Interviewer: How can a helical minibinder grip a surface where hydrophobic strand residues sit among charged side chains and exposed backbone? The target is a DM13 domain-containing protein from Cloeon dipterum.

Target sequence: MGEWQIASGGSVPDNAFRAGSDGNPVYVIKAWHEGDLLPGKLASGSAYVPYGGAEIKKDDYEVLLGSNYSWVGHHPSAPLPGNVVPGGQTASGETLYIAHVSIDGVDVIGKFHPSNGKAYIPYFGKELHYENYEILVRN

Starting binder: QALPPTPAERELEAMIEILDAIYDALVEAERQEGDDDDEVRRARQRAIDITNDMYVIAYRRLDLLRRARQ

A model of the two together, with the target as the first chain:
């Protein structure tokens, strides 16, 4: 279980978990959208979540705190690790997890949706789909 | 920033448009194909993954070019 702090307007708490880089620090966030609580990213002063095929900007969000986390490789047919960090939930109550993909030195954060069997990553207006990704666990 | 795109930016924008079209077609095919065997489904997902990677690379380069002009 992660510890989260409410933030807004692109602000980042002092002890935010540094999840990666896209040339600047990338952080893990979660934010409400259309009844879902969605994992996503904060990068370059803006928070984004993946929803409905799109990258959605959120002005209000929660930021994951601390440093006692690891990324582990995951794919949809693998069991979830016992120490997986919950990152949110769908409006129907299904837990969403925190997913990460690194491409050409760019780290992007989004959601893993178990029933859909996909990780969804917000990037420049789109929601990108992956079946190979990393999932956040607590050490 | 009212400047028109440079030729390099226009080329990247055109590549992104093609990638968007490919991605949308792949995702639409995924939604409509309920009974594909595992080989076909995995091949489609590999194509989606490759398209995603190209999209990320192209947009990162376009973003760097746009920032250099500001």
């Amino acid at each position: 279980m992660g510890e989260w702090q409410i933030a807004s307007g692109g602000s980042v708490p002092d002890n935010a978990f540094r999840a990666g880089s896209d040339g600047n620090p990338v952080y893990v966030i979660k934010a409400w959208h259309e009844g879902d609580l969605l994992p996503g990213k904060l990068a370059s002063g803006s928070a984004y979540v993946p929803y409905g095929g799109a990258e959605i900007k959120k002005d209000d969000y929660e930021v994951l705190l601390g440093s006692n986390y690891s990324w582990v490789g995951h794919h949809p047919s693998a069991p979830l690790p016992g120490n997986v960090v919950p990152g949110g939930q769908t409006a129907s109550g299904e837990t969403l997890y925190i997913a990460h993909v690194s491409i050409d030195g760019v780290d992007v954060i989004g959601k893993f949706h178990p029933s859909n069997g996909k990780a969804y990553i917000p990037y420049f207006g789109k929601e990108l789909h992956y079946e190979n990704y990393e999932i956040l666990v607590r050490n | 920033q009212a400047l028109p795109p440079t030729p390099a930016e226009r080329e990247l924008e055109a590549m992104i448009e093609i990638l968007d079209a490919i991605y949308d077609a792949l995702v639409e095919a995924e939604r409509q194909e309920g009974d594909d065997d595992d080989e076909v489904r995995r091949a489609r997902q590999r194509a989606i993954d490759i398209t995603n990677d190209m999209y990320v690379i192209a947009y990162r380069r376009l973003d760097l070019l746009r920032r250099a002009r500001q």

Designer: The structures and binding changes here are computed predictions, not observations. Residues numbered above 100 are the target's; the rest are the binder's unless I say otherwise. Helix 1 lies along K126 to H129, while helix 2 runs from E131 across I103 to F124. This design is our initial baseline.

Interviewer: Would D53H, in helix 2, count as an affinity-maturing mutation?

Designer: No, predicted affinity stays flat. Aspartate and histidine both rest against I103, so that contact apparently doesn't need a negative charge. The baseline keeps D53.

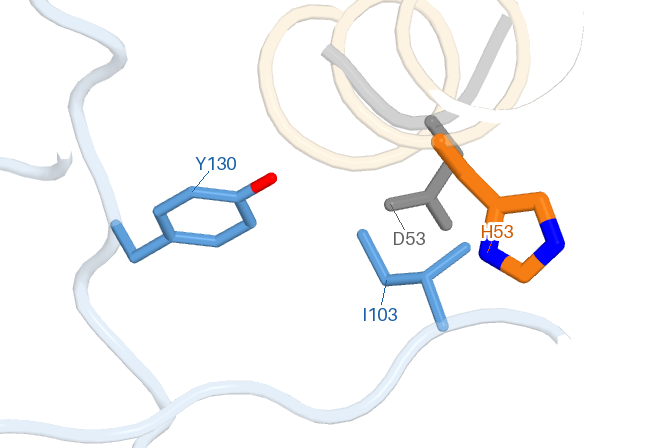
D53H beside target I103 and Y130, with the old side chain gray, the new one orange and target residues blue. Only one of the repeated predictions is pictured each time, with dashes for its possible hydrogen bonds; only those that persist from model to model count as bonds in the text.

Interviewer: Is the E30V design a poorer binder than the baseline?

Designer: Yes, it is predicted to be poorer. E30, in helix 1, forms a salt bridge with K118, despite sitting near the like-charged E131. Valine cannot pair with lysine, which may explain the decline, though the mutant's placement is too uncertain to read contacts from. E30 stays.

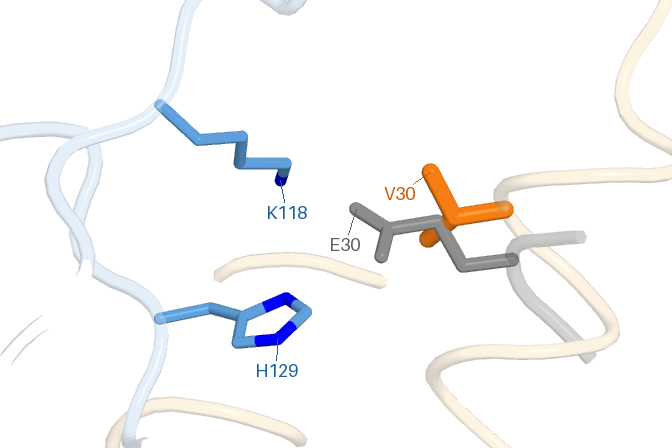
E30V with target K118 and H129.

Interviewer: Up, down or flat: binding after Q45N?

Designer: Flat, by prediction. The shorter amide in helix 2 trades a hydrogen bond to K118 for one to E131, against which it still packs. I48 also meets H129, and D49 meets Y130. The changes seem to balance, and Q45 remains.

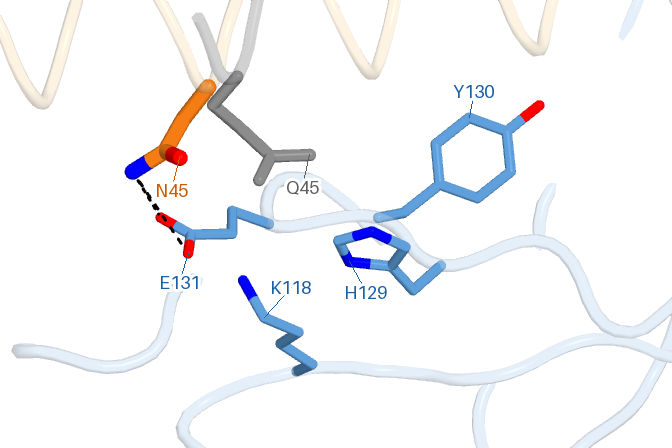
Q45N with target K118, H129, Y130 and E131.

Interviewer: Would V27E, D49E, N52P and V56I together be worth keeping?

Designer: Not especially; predicted binding barely changes. E27 hydrogen-bonds to H129, where valine packed. Position 49, previously just grazing the target, now puts its charge near E131. Proline keeps position 52 against L128 and Y130 but loses the bond to the H129 backbone, and may strain helix 2. I56 adds V106 and L128 to its neighbours, while the R41 salt bridge to E131 disappears. Gains could be masking losses, and none of these mutations is adopted.

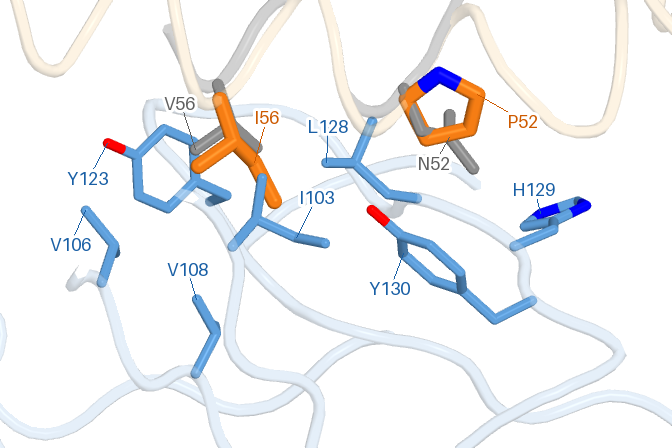
V56I and N52P with target I103, V106, V108, Y123, L128, H129 and Y130.

Interviewer: Does D49E on its own weaken binding?

Designer: No, it greatly strengthens predicted binding. Aspartate hardly reaches the target from helix 2. With an extra methylene, glutamate packs on Y130 and hydrogen-bonds to the backbone of E131. I48 gains H129, although Y23 loses it. Reach is the likely explanation, since the charge is unchanged. The previous design lacked this backbone bond, so the surroundings seem to matter too. E49 enters the baseline.

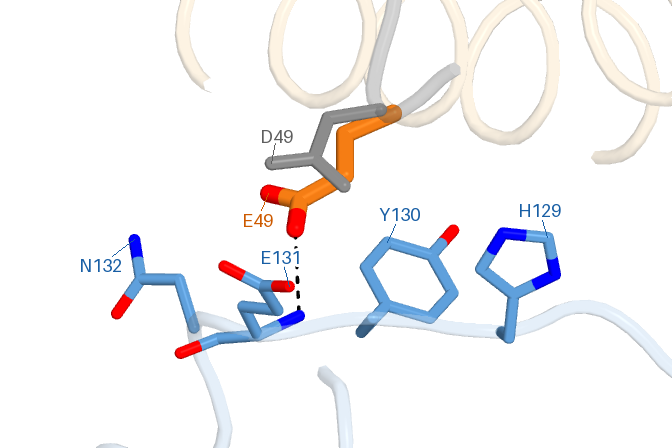
D49E with target H129, Y130, E131 and N132.

Interviewer: Is the design with Y23N, Q45L, D53E and Y55G an improvement on that?

Designer: No, a large predicted step backward, with no reliable binding arrangement. In the baseline, Y23 packs on L128 and bonds to the E127 backbone, while Y55 lies against Y123 and K126 and bonds to the F124 backbone. Q45 and D53 hydrogen-bond to K118 and Y130, respectively. Removing both aromatic rings plausibly costs much of the grip, but I can't apportion blame among the mutations. All are dropped.

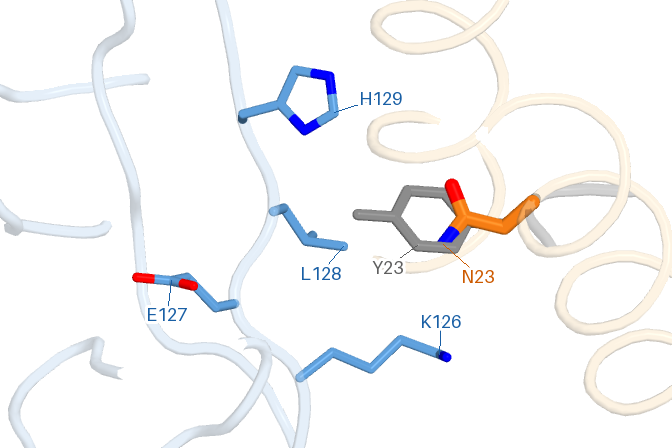
Y23N, with the variant laid onto the earlier design's pose, beside target K126, E127, L128 and H129.

Interviewer: Would D20S mature affinity?

Designer: Yes, predicted affinity rises. In helix 1, a salt bridge to K126 becomes a hydrogen bond to the same lysine. That alone doesn't explain a gain, though D24 also pairs with K126 and a second acid may be redundant. S20 is carried forward.

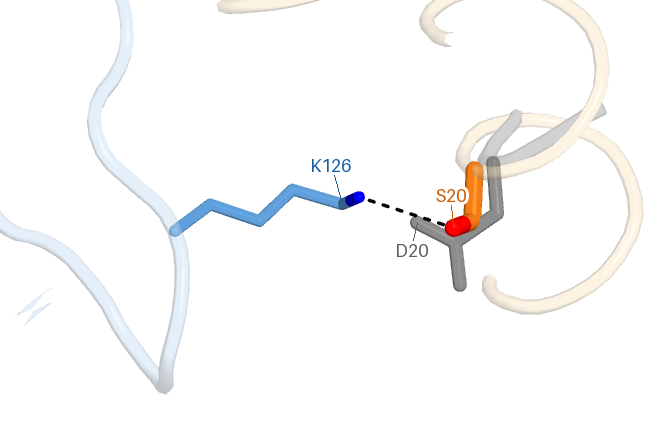
D20S with target K126.

Interviewer: Do Y23E and E49R together make a poorer binder?

Designer: Yes, a far poorer one in the prediction. E23 gains a salt bridge to K126 but gives up tyrosine's contacts with L128 and the E127 backbone. R49 still packs on Y130 and bonds to the N132 backbone, yet loses glutamate's bonds to the E131 backbone and N132 side chain. Either mutation could be responsible, and neither is kept.

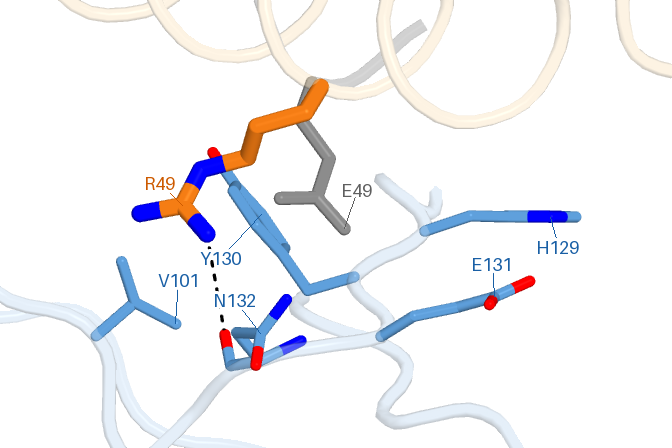
E49R with target V101, H129, Y130, E131 and N132.

Interviewer: Up, down or flat after E49D?

Designer: Sharply down, as computed. Aspartate only brushes the stretch from H129 to N132, giving up the Y130 packing and the bonds to E131 and N132. Y23 regains a bond to the H129 backbone, apparently too little compensation. This reversal supports the idea that the acid needs glutamate's length. E49 stays.

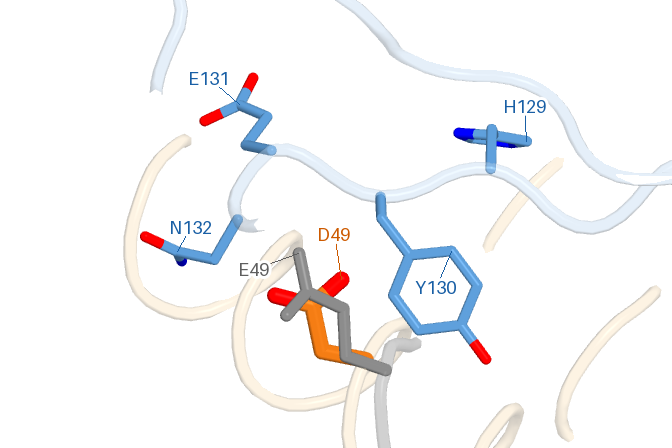
E49D with target H129, Y130, E131 and N132.

Interviewer: Would a design with E30K, E49S, D53E and I57K be worth keeping?

Designer: No, predicted binding declines steeply. None of the new residues holds a lasting contact. Gone are E30's links to K118 and H129, the E49 network, D53's contacts with I103 and Y130, and I57's packing on I103 and D104. The binder shifts, with R31 bonding to the backbone of target G52. Lysine facing K118 and a short serine at 49 are both plausible culprits, but their effects can't be separated. The baseline stands.

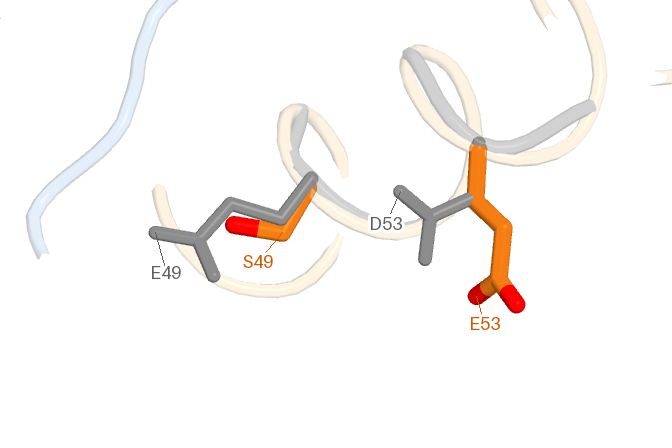
E49S and D53E, with the old binder laid onto the new pose and no target residue close enough to draw.

Interviewer: Does E49M weaken binding?

Designer: Yes, severely, according to the prediction. Methionine has the length to pack on Y130, and touches H129 too, but it doesn't replace glutamate's hydrogen bonds. Q45 loses its packing on E131, and N52 loses Y130. I infer that this position needs a polar tip as well as reach, so we retain E49.

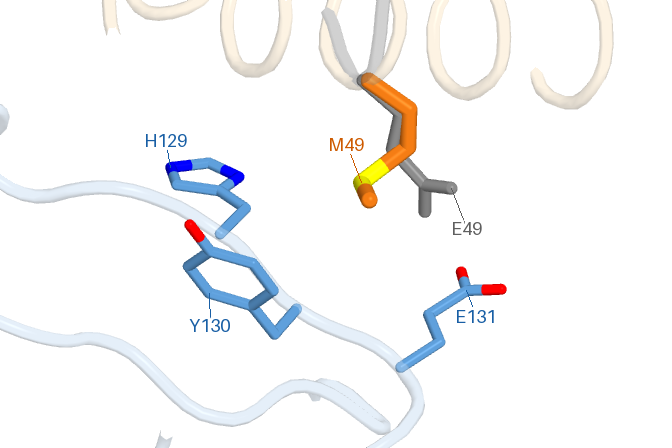
E49M, with the old binder laid onto the new pose, beside target H129, Y130 and E131.

Interviewer: Are V56I and Y59Q together an improvement on the baseline?

Designer: Yes, a predicted improvement. Both lie in helix 2. Isoleucine keeps valine's contacts with I103, V106 and Y123 and extends to L128. Glutamine touches Y123 as well as F124, which tyrosine already met. Y55 also gains F124 and L128. Fuller packing of this hydrophobic patch is a reasonable explanation, though neither mutation can claim it alone. Both join the baseline.

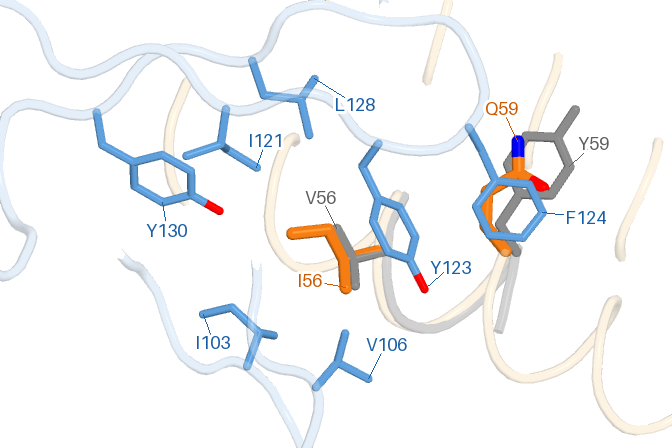
V56I and Y59Q with target I103, V106, I121, Y123, F124, L128 and Y130.

Interviewer: Would Q59M with R60I mature affinity?

Designer: No, the pair erodes predicted affinity. M59 touches the same aromatics as glutamine. I60 stays on V106 but loses arginine's salt bridge and backbone hydrogen bond to target D22, in a loop. Nearby, Y55 loses F124 and L128, and I56 loses V106. The greasier pair may disturb its neighbours' packing, and we leave it out.

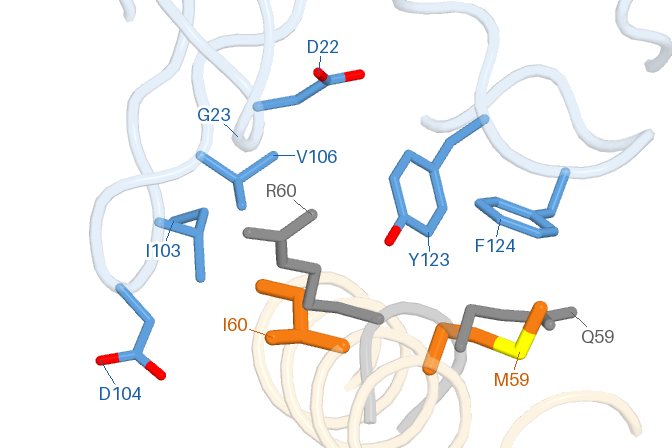
R60I and Q59M with target D22, G23, I103, D104, V106, Y123 and F124.

Interviewer: Is the R60H design a poorer binder?

Designer: No, it is predicted to be equivalent. Histidine also keeps V106 and loses both links to target D22. Those links therefore seem dispensable, and their loss alone is unlikely to explain the previous decline. The baseline keeps R60.

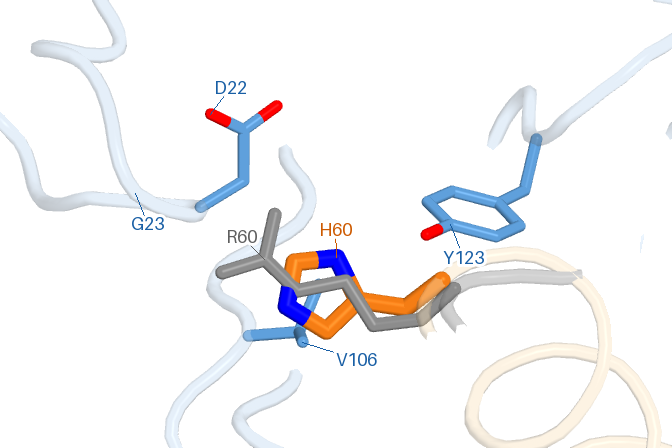
R60H with target D22, G23, V106 and Y123.

Interviewer: Up, down or flat with R60W and D63H?

Designer: Down, in the prediction. Tryptophan replaces the polar links with packing against target D22 and G23, while retaining V106. H63, further along helix 2, rests on F124 as aspartate did. The contacts don't clearly explain the loss, though the ring may be too bulky beside that loop. Neither mutation is adopted.

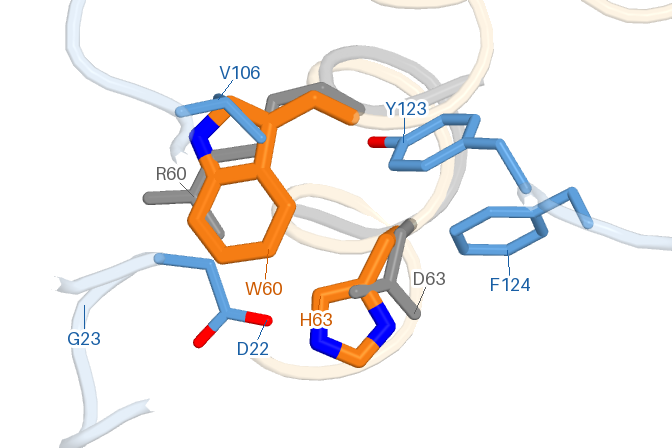
R60W and D63H with target D22, G23, V106, Y123 and F124.

Interviewer: Would E13M, Q45H, N52A and R60H together be worth keeping?

Designer: Yes, predicted binding improves. Position 13, in helix 1, has no stable target contact before or after. H45 hydrogen-bonds to E131 in place of K118. A52 keeps the packing on L128 and Y130 without asparagine's bond to the H129 backbone, and alanine generally favors a helix. H60 again keeps only V106. Since R60H alone was neutral, the gain probably involves the other mutations, but I can't say which. All four are carried forward.

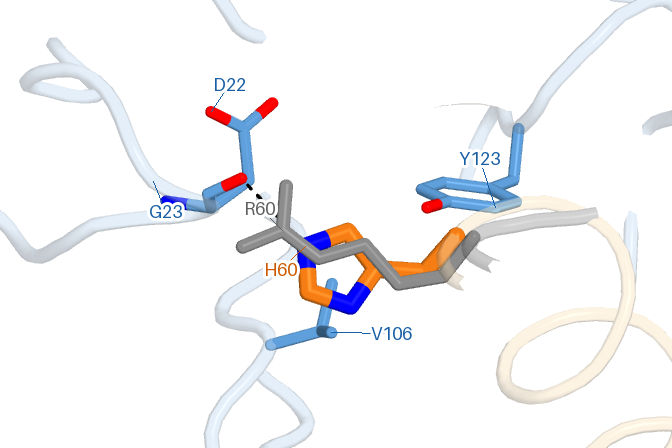
R60H with target D22, G23, V106 and Y123.

Interviewer: Which design comes out best overall?

Designer: That one, with a confidently modelled interface and far better predicted binding than the start. It carries E13M, D20S, Q45H, D49E, N52A, V56I, Y59Q and R60H.

Final binder: QALPPTPAERELMAMIEILSAIYDALVEAERQEGDDDDEVRRARHRAIEITADMYIIAQHRLDLLRRARQ

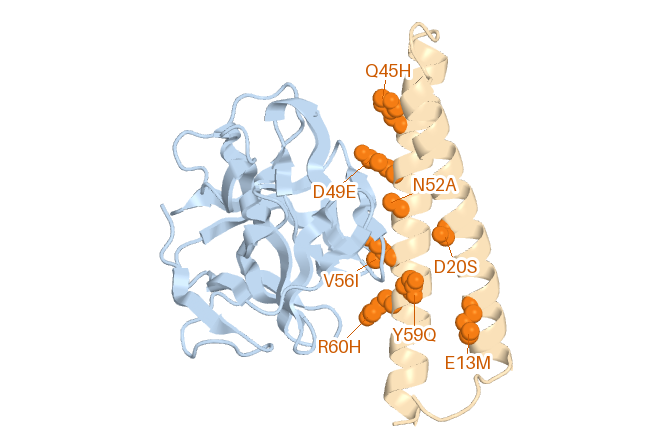
The whole final complex, with the target pale blue, the binder pale orange and side chains that differ from the start as orange spheres.

Interviewer: So what does this target want from a binder?

Designer: Most clearly, the predictions favor glutamate at 49, long enough to lie on Y130 and able to hydrogen-bond to E131 and N132. They also favor an acid at 30 facing K118, and serine over aspartate at 20 beside K126.

The evidence for the hydrophobic middle comes from combined mutations. It supports tyrosines at 23 and 55 along the K126 to H129 strand, and isoleucine at 56 among I103, V106, Y123 and L128, with alanine at 52 and glutamine at 59 alongside. Position 45 accepts several polar side chains near E131, and 60 accepts arginine or histidine on V106.

The predictions argue against shortening 49 or making it nonpolar, removing the acid at 30, and, less certainly, stripping the tyrosines or adding hydrophobic bulk around 60.